Mutations at the interface of a nanobody and a Bifidobacterium metallopeptidase family protein

The target was a metallopeptidase family protein from Bifidobacterium, possibly a single domain of it. Its site comprised a helix face, a neighbouring strand and a loop near the amino terminus.

Target sequence: MFGTRLPRYRTRTGMFDDMVAAQVRRLGQAWPELIRPLQFAVEDVPPSDPTPWQTEPNMTSQCFPASHGIPARVVLYRMPLQTEASTKLELQLAVRDELVARIAELYGRRPEEIDPDWGL

Starting nanobody, 122 residues: QVQLVETGGGLVQPGGSLRLSCTASGFTLNTVNMYWVRQAPGKGLEWLSGIRYDVPLISYARSVKGRFTISRDNAKNTLYLQMNSLQPDDTAVYFCVKIDRDPDTGEEFEYWGQGTQVTVSS

Folding the sequences together gives this model.
Amino acid sequence: MFGTRLPRYRTRTGMFDDMVAAQVRRLGQAWPELIRPLQFAVEDVPPSDPTPWQTEPNMTSQCFPASHGIPARVVLYRMPLQTEASTKLELQLAVRDELVARIAELYGRRPEEIDPDWGL
Amino acid sequence: QVQLVETGGGLVQPGGSLRLSCTASGFTLNTVNMYWVRQAPGKGLEWLSGIRYDVPLISYARSVKGRFTISRDNAKNTLYLQMNSLQPDDTAVYFCVKIDRDPDTGEEFEYWGQGTQVTVSS
């Protein structure tokens, strides 16, 4: 059984997760006190039954404030983000911008305060 | 010297729950990325979930989203997979996997447990 090699983690999923990890690491180096308390997740698709104020058919990310000992969380939705981006660079920038926007939202700040390159 | 030992598999009825454990020796879990993978009878390997060491990032495949939860207890050097709402098509051998990347060459090395059988049947 174990003589068969596992497919390497180089699928579109694995590459996406590496992009997210790289941005979280970059932001955590710049803003350790903002990033350290947070949890990050990647999911393939957004919730099928979102709340009424969050019923965007192409939701790309979401944040959840800390509650009852559960850390604040930022979730990226991989399939909508991959669908919107035409190139690897576009996807990397979209991942950056979504993370920065949700982190800024959690802290009540403008995205440019977290990353001056946001949106550029 | 790296060893991964999965436990917690077994027979469960549809809708039931199991918690798999993966105890690591020869390394510490908080220094590597860890993954759960399964192989159903007659099927290829399916990646399920990952937890990263370098950032607090967790990922799930669509097939297990909302039903399975990966977690890690660094004090016990143990990785977990909590599996809820199990269905017959979750029947498989479940493996925990450590994937290292050589920083000099970029080459990836896979270390596998022996696997634990999960069978979901009435």

All structures and effects described here are predictions from a structural model, plausible but unverified by experiment. Numbering runs sequentially along each chain and follows no antibody scheme.

The binder's second complementarity-determining region (CDR2) and adjoining framework paired, backbone to backbone, with target Phe40 and Val42. CDR2 side chains faced the target helix from Asp17 to Arg25, while framework residues met target Leu6, Pro7 and Tyr9. Each trial mutated the best design so far, the incumbent, and was compared with it.

Trial 1 made L57S in CDR2, where leucine lay against target Val20, Ala21, Phe40 and Ala41. Applied to this binder, the mutation was predicted to be highly detrimental to binding. No reliable bound arrangement emerged. A small polar serine probably could not cover the hydrophobic patch between helix and strand.

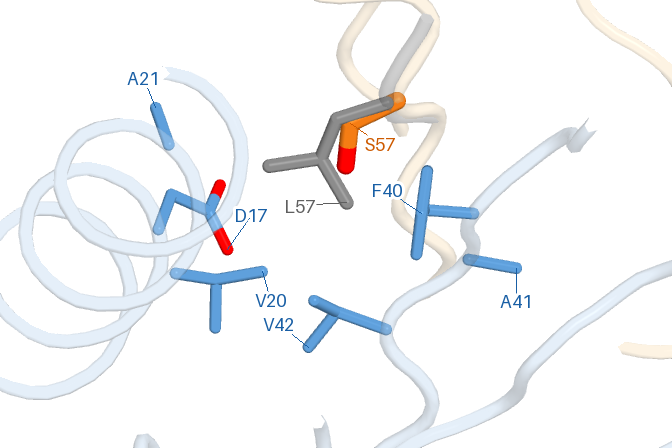
L57S near target Val20, Ala21 and Phe40, with the old side chain gray, the new one orange and target residues blue. In every panel, a dashed line is a polar contact in that particular model; some don't hold up in repeat predictions, and the text doesn't count them.

Trial 2 combined P56I/S59L in CDR2. Pro56 touched target Phe40 and shared a backbone hydrogen bond with it, while Ser59 hydrogen-bonded to target Asp17. According to the prediction, the variant bound far worse than the incumbent. It could not be placed with confidence. Leucine lacks a hydroxyl to offer the aspartate, but either mutation could have been responsible.

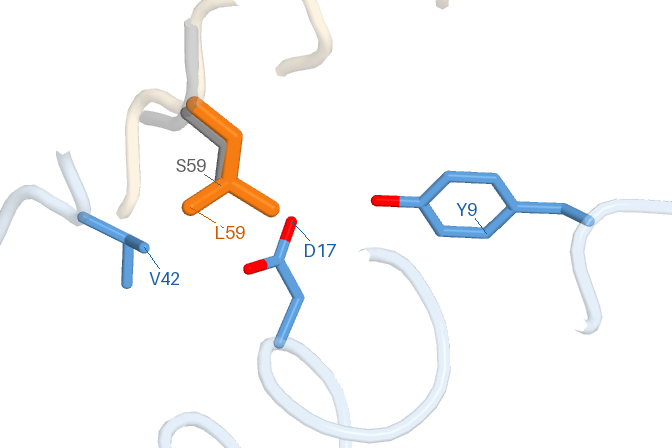
S59L near target Tyr9, Asp17 and Val42, with the variant laid onto the earlier design's pose.

Trial 3, L57V, shortened the leucine between the target's helix and strand. This was a predicted loss for binding. Valine touched only target Val24, and the binder shifted, gaining CDR3 contacts with target Arg8 while its Tyr35 and Trp47 left target Tyr9. The new position apparently did not repay the lost packing.

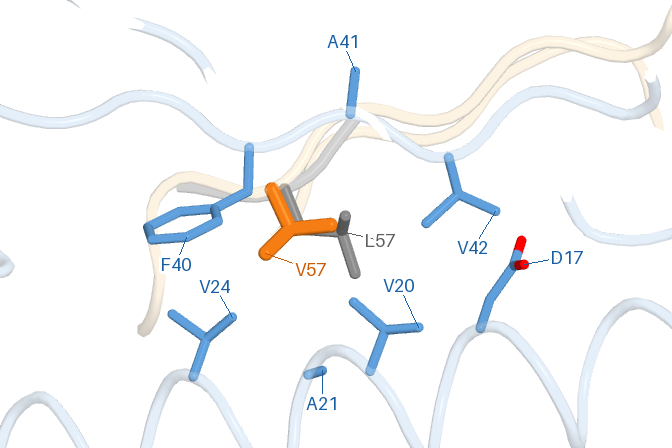
L57V among target Val20, Ala21, Val24 and Phe40.

Trial 4 made T28S/R52Y. Thr28 in CDR1 had no lasting target contact, whereas Arg52 in CDR2 formed a salt bridge with target Asp18, touched Ala21 and lay near the like-charged Arg25. In the model, the pair appeared strongly beneficial to binding, and it became the incumbent. Tyr52 rested on target Asp17 and Ala21, hydrogen-bonding to the Asp18 side chain and the backbone of both aspartates. It plausibly fitted the helix better and relieved charge repulsion, though this trial alone could not separate the mutations.

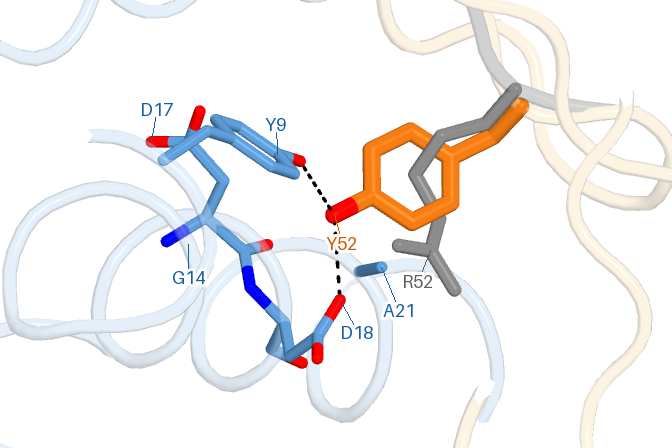
R52Y beside target Asp17, Asp18 and Ala21.

Trial 5 made P56I alone, replacing the proline against target Phe40. The mutation was expected to leave the binder binding less tightly. Isoleucine kept the backbone bond but leaned on target Gln39 instead, and binder Lys65 lost its bond to target Val45. A beta-branched residue may have suited this bend of CDR2 poorly.

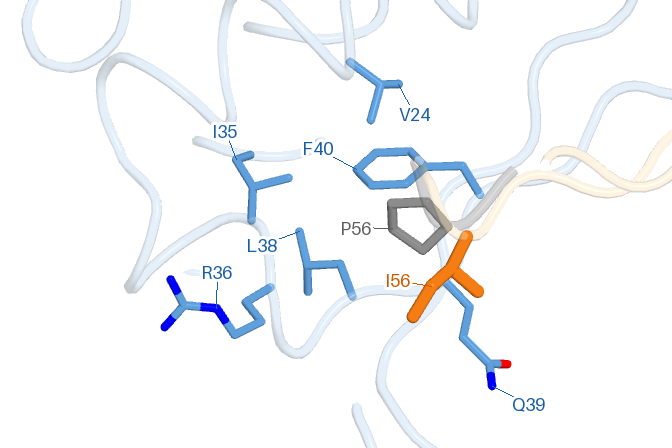
P56I beside target Gln39 and Phe40.

Trial 6 repeated L57V, now alongside Ser28 and Tyr52, with the leucine still touching target Val20, Ala21, Phe40 and Ala41. In this binder, it was predicted to benefit binding and was carried forward. Valine again met target Val24, but now binder Pro56 joined it and the overall pose held. Tyr52 may have anchored the loop well enough for a smaller side chain to settle in.

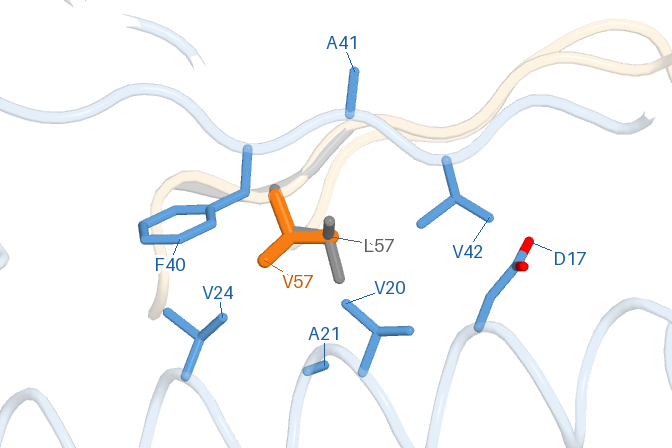
L57V near target Ala21, Val24, Phe40 and Ala41.

Trial 7 introduced D54W/P56M in CDR2. Asp54 formed a salt bridge with target Arg25, and Pro56 touched target Val24 and Phe40. The prediction had this variant binding far worse than the incumbent. No dependable complex was obtained. Lost charge pairing and added bulk were both possible causes.

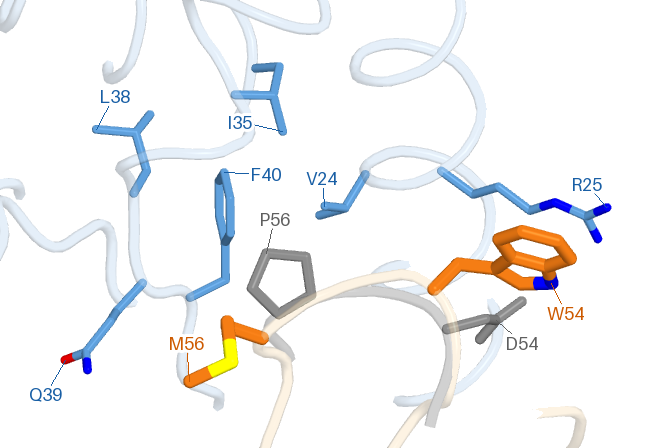
D54W and P56M near target Val24, Arg25 and Phe40.

Trial 8, D54Y, changed only the aspartate paired with target Arg25. It was a large computed loss for binding. Tyrosine lay against target Ala21 and Arg25, and the binder moved, giving up framework contacts with target Leu6 and Thr13 as CDR3 reached Arg8. Aromatic packing seemed a poor substitute for a negative charge.

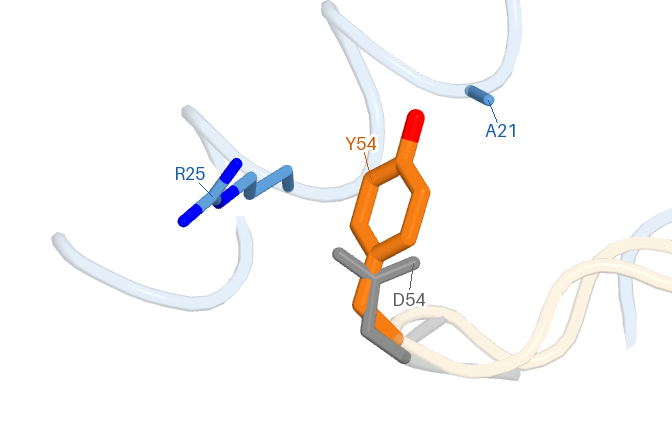
D54Y beside target Ala21 and Arg25.

Trial 9 made Y52P, replacing the tyrosine bonded to target Asp17 and Asp18. As modelled, it appeared severely detrimental to binding. Proline retained only the contact with target Ala21, and the pose changed. Binder Tyr35 picked up a hydrogen bond to target Asp18, apparently too little to replace the ring and its bonds.

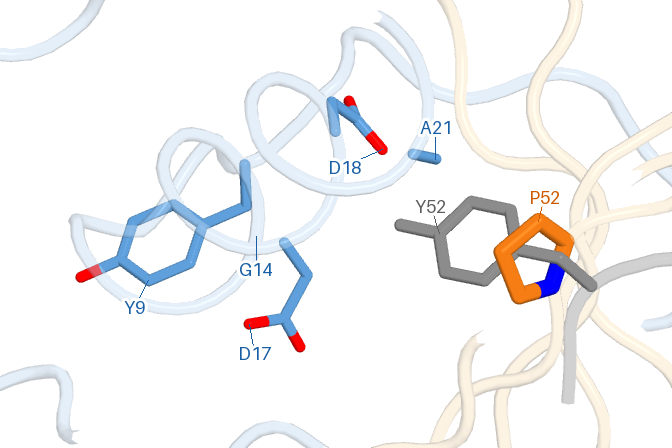
Y52P facing target Asp17, Asp18 and Ala21.

Trial 10, I58V, trimmed a CDR2 residue that touched target Ala41 and paired with the backbone of Phe40 and Val42. By the prediction, it probably left the binder binding more tightly, and the variant became the incumbent. Valine made the same contacts, so these did not explain the gain.

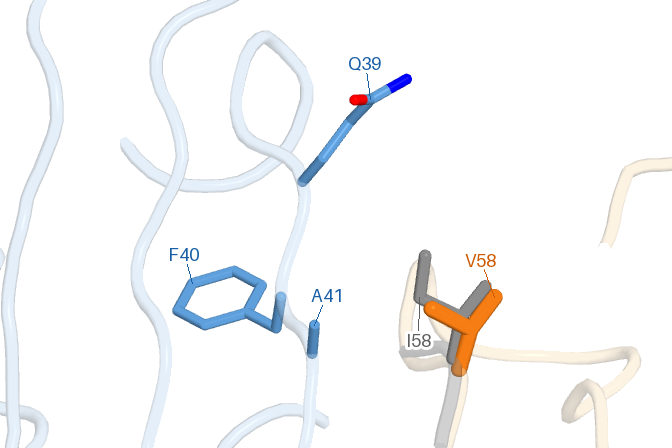
I58V alongside target Gln39, Phe40 and Ala41.

Trial 11 combined V55I/S59G. Val55 in CDR2 touched target Ala21, Val24 and Arg25, and Ser59 bonded to target Asp17. Applied together, the mutations were predicted to be very detrimental to binding. Ile55 kept the same partners, while Gly59 only grazed target Asp17, Val42 and Arg78. The lost hydrogen bond and a looser backbone offered a likely explanation, though the larger isoleucine could have contributed.

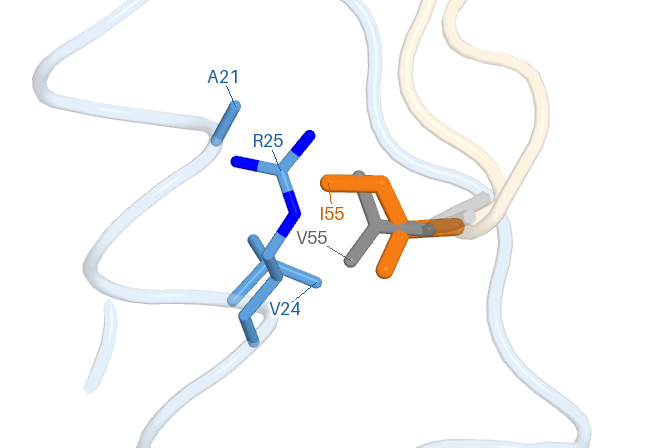
V55I against target Ala21, Val24 and Arg25.

Trial 12 made P56N at the proline resting on target Val24 and Phe40. According to the prediction, the variant bound about as well as the incumbent, which was retained. Asparagine kept the backbone bond to target Phe40, touched Gln39 and hydrogen-bonded to the backbone of Leu38. That bond, with asparagine's tolerance for turns, may have offset the lost packing.

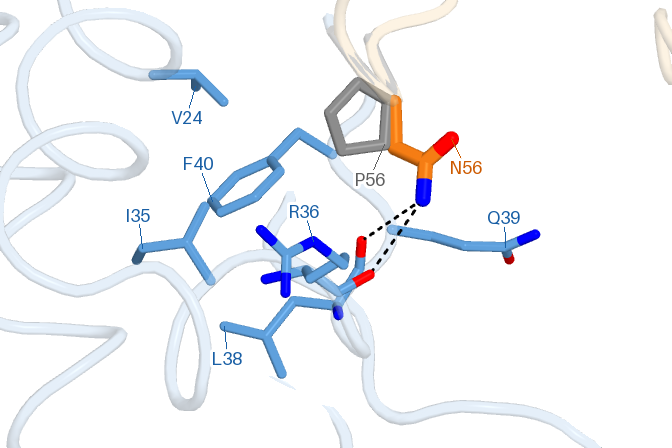
P56N near target Leu38, Gln39 and Phe40.

Trial 13, P56G, removed the same proline ring from target Val24 and Phe40. This was a modelled loss for binding. Only the backbone bond to target Phe40 remained. Glycine presumably added flexibility while offering nothing in place of the ring's contacts.

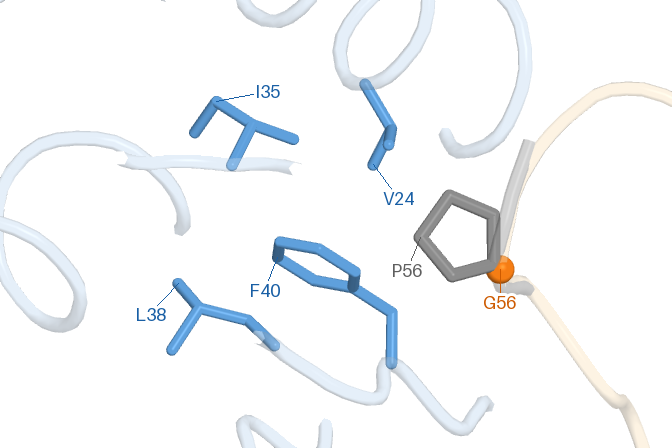
P56G near target Val24 and Phe40.

Trial 14 made Y52I, exchanging the ring on target Asp17 and Ala21 for an aliphatic side chain. In the computed complex, it appeared highly detrimental to binding. Isoleucine touched target Ala21 but bonded to neither aspartate, and binder Tyr60 lost its bond to target Arg78. Hydrophobicity alone seemed insufficient here.

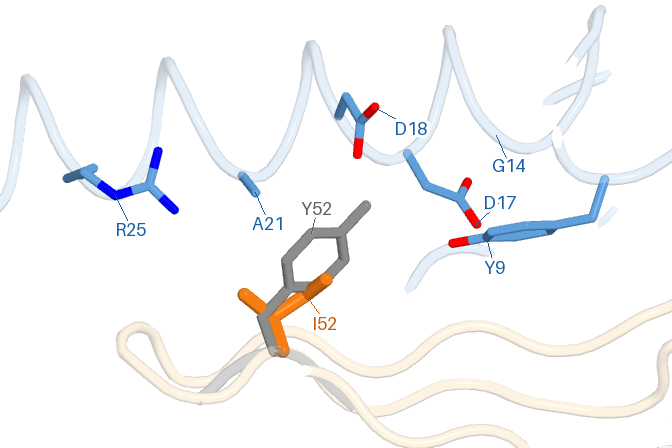
Y52I opposite target Asp17, Asp18 and Ala21.

Trial 15, Y52R, restored arginine in place of the tyrosine bonded to target Asp17 and Asp18, while keeping binder Ser28. It was expected to leave the binder binding much less tightly. Arginine touched target Ala21 and regained the Asp18 salt bridge, but lacked the bonds to the helix backbone. This reversal pointed to Tyr52 as the source of the gain in trial 4.

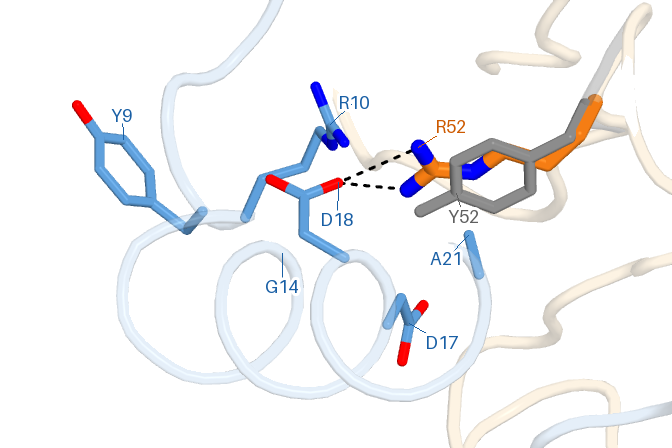
Y52R near target Gly14, Asp17, Asp18 and Ala21.

Trial 16 made S59Q, lengthening the residue that touched and hydrogen-bonded to target Asp17. In this binder, the mutation was predicted to be detrimental to binding. Glutamine preserved both interactions, but Glu110 in CDR3 lost contacts with target Arg5 and Leu6. Accommodating the longer side chain may have disturbed that part of the interface.

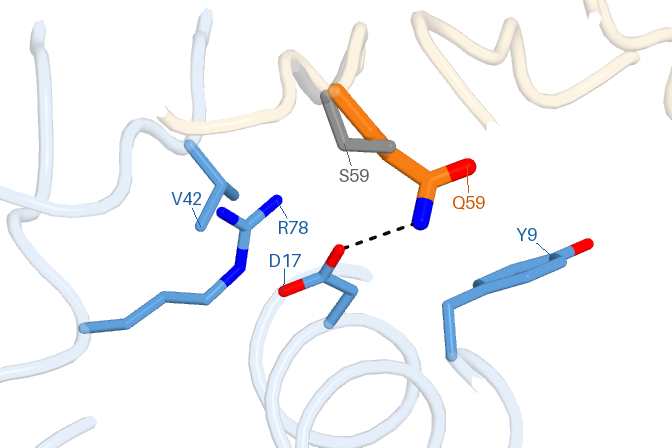
S59Q among target Tyr9, Asp17, Val42 and Arg78.

Trial 17 combined P56I/V58I. Both old residues paired with the target strand, Pro56 also touching target Val24 and Phe40, and Val58 target Ala41. The variant was computed to bind far worse than the incumbent. The backbone bonds survived, but Ile56 moved to target Gln39, Ile58 lacked the Ala41 contact, and the binder shifted. Each isoleucine had been less favorable separately, so their costs probably accumulated.

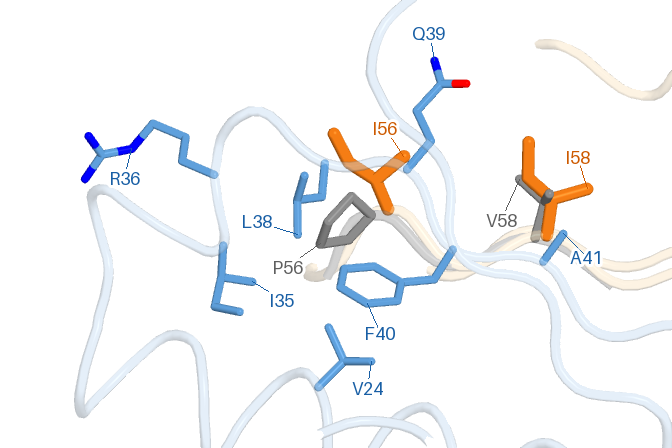
P56I and V58I along target Gln39, Phe40 and Ala41.

Trial 18 made Y35L/V57F. Tyr35 in CDR1 by then had no persistent target contact, and Val57 touched target Val24. The pair was a predicted loss for binding. Leu35 scarcely reached target Leu6, while Phe57 spread across target Asp17, Val20, Ala21 and the strand. Binder Tyr52 and Ser59 each lost an interaction with target Asp17, suggesting crowding by the ring, although neither mutation was tested alone.

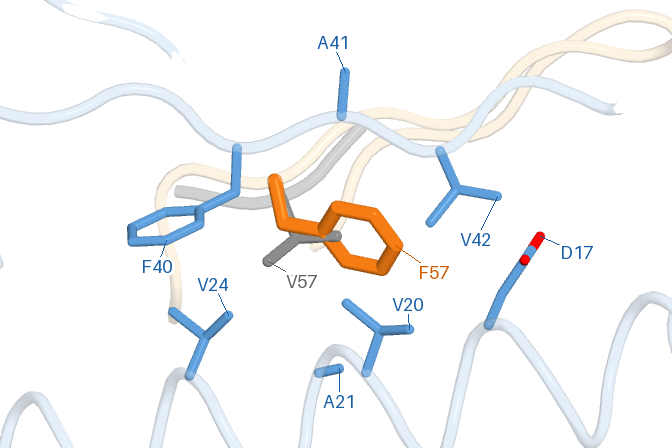
V57F among target Asp17, Val20, Ala21, Phe40 and Val42.

The best design overall was the incumbent from trial 10, carrying T28S/R52Y/L57V/I58V. It was predicted to bind far better than the starting nanobody, with a confidently modelled interface.

Final sequence: QVQLVETGGGLVQPGGSLRLSCTASGFSLNTVNMYWVRQAPGKGLEWLSGIYYDVPVVSYARSVKGRFTISRDNAKNTLYLQMNSLQPDDTAVYFCVKIDRDPDTGEEFEYWGQGTQVTVSS

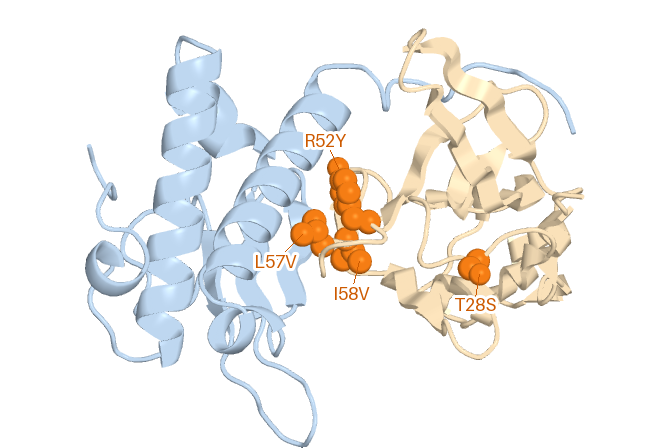
The whole final complex, with the target pale blue, the binder pale orange and side chains that differ from the start as orange spheres.

The predictions favored a binder whose residues 56, 58 and 60 paired with the target strand, while its framework and Glu110 held the target's amino-terminal loop. Facing the helix, they favored tyrosine at binder position 52 for target Asp17 and Asp18, aspartate at 54 for target Arg25, and a small hydrogen-bonding serine at 59 for target Asp17. Compact residues filled the space between: the original valine at 55, proline or asparagine at 56, valine at 58 and, once Tyr52 was present, valine at 57.

They disfavored replacing Tyr52, even with a salt-bridging arginine, and trading Asp54 for an aromatic residue. Isoleucine or glycine at 56, serine at 57 and glutamine at 59 also fared poorly, as did the paired mutations that put phenylalanine at 57, or leucine or glycine at 59. In the model, this target preferred compact packing that left the polar contacts to its helix intact.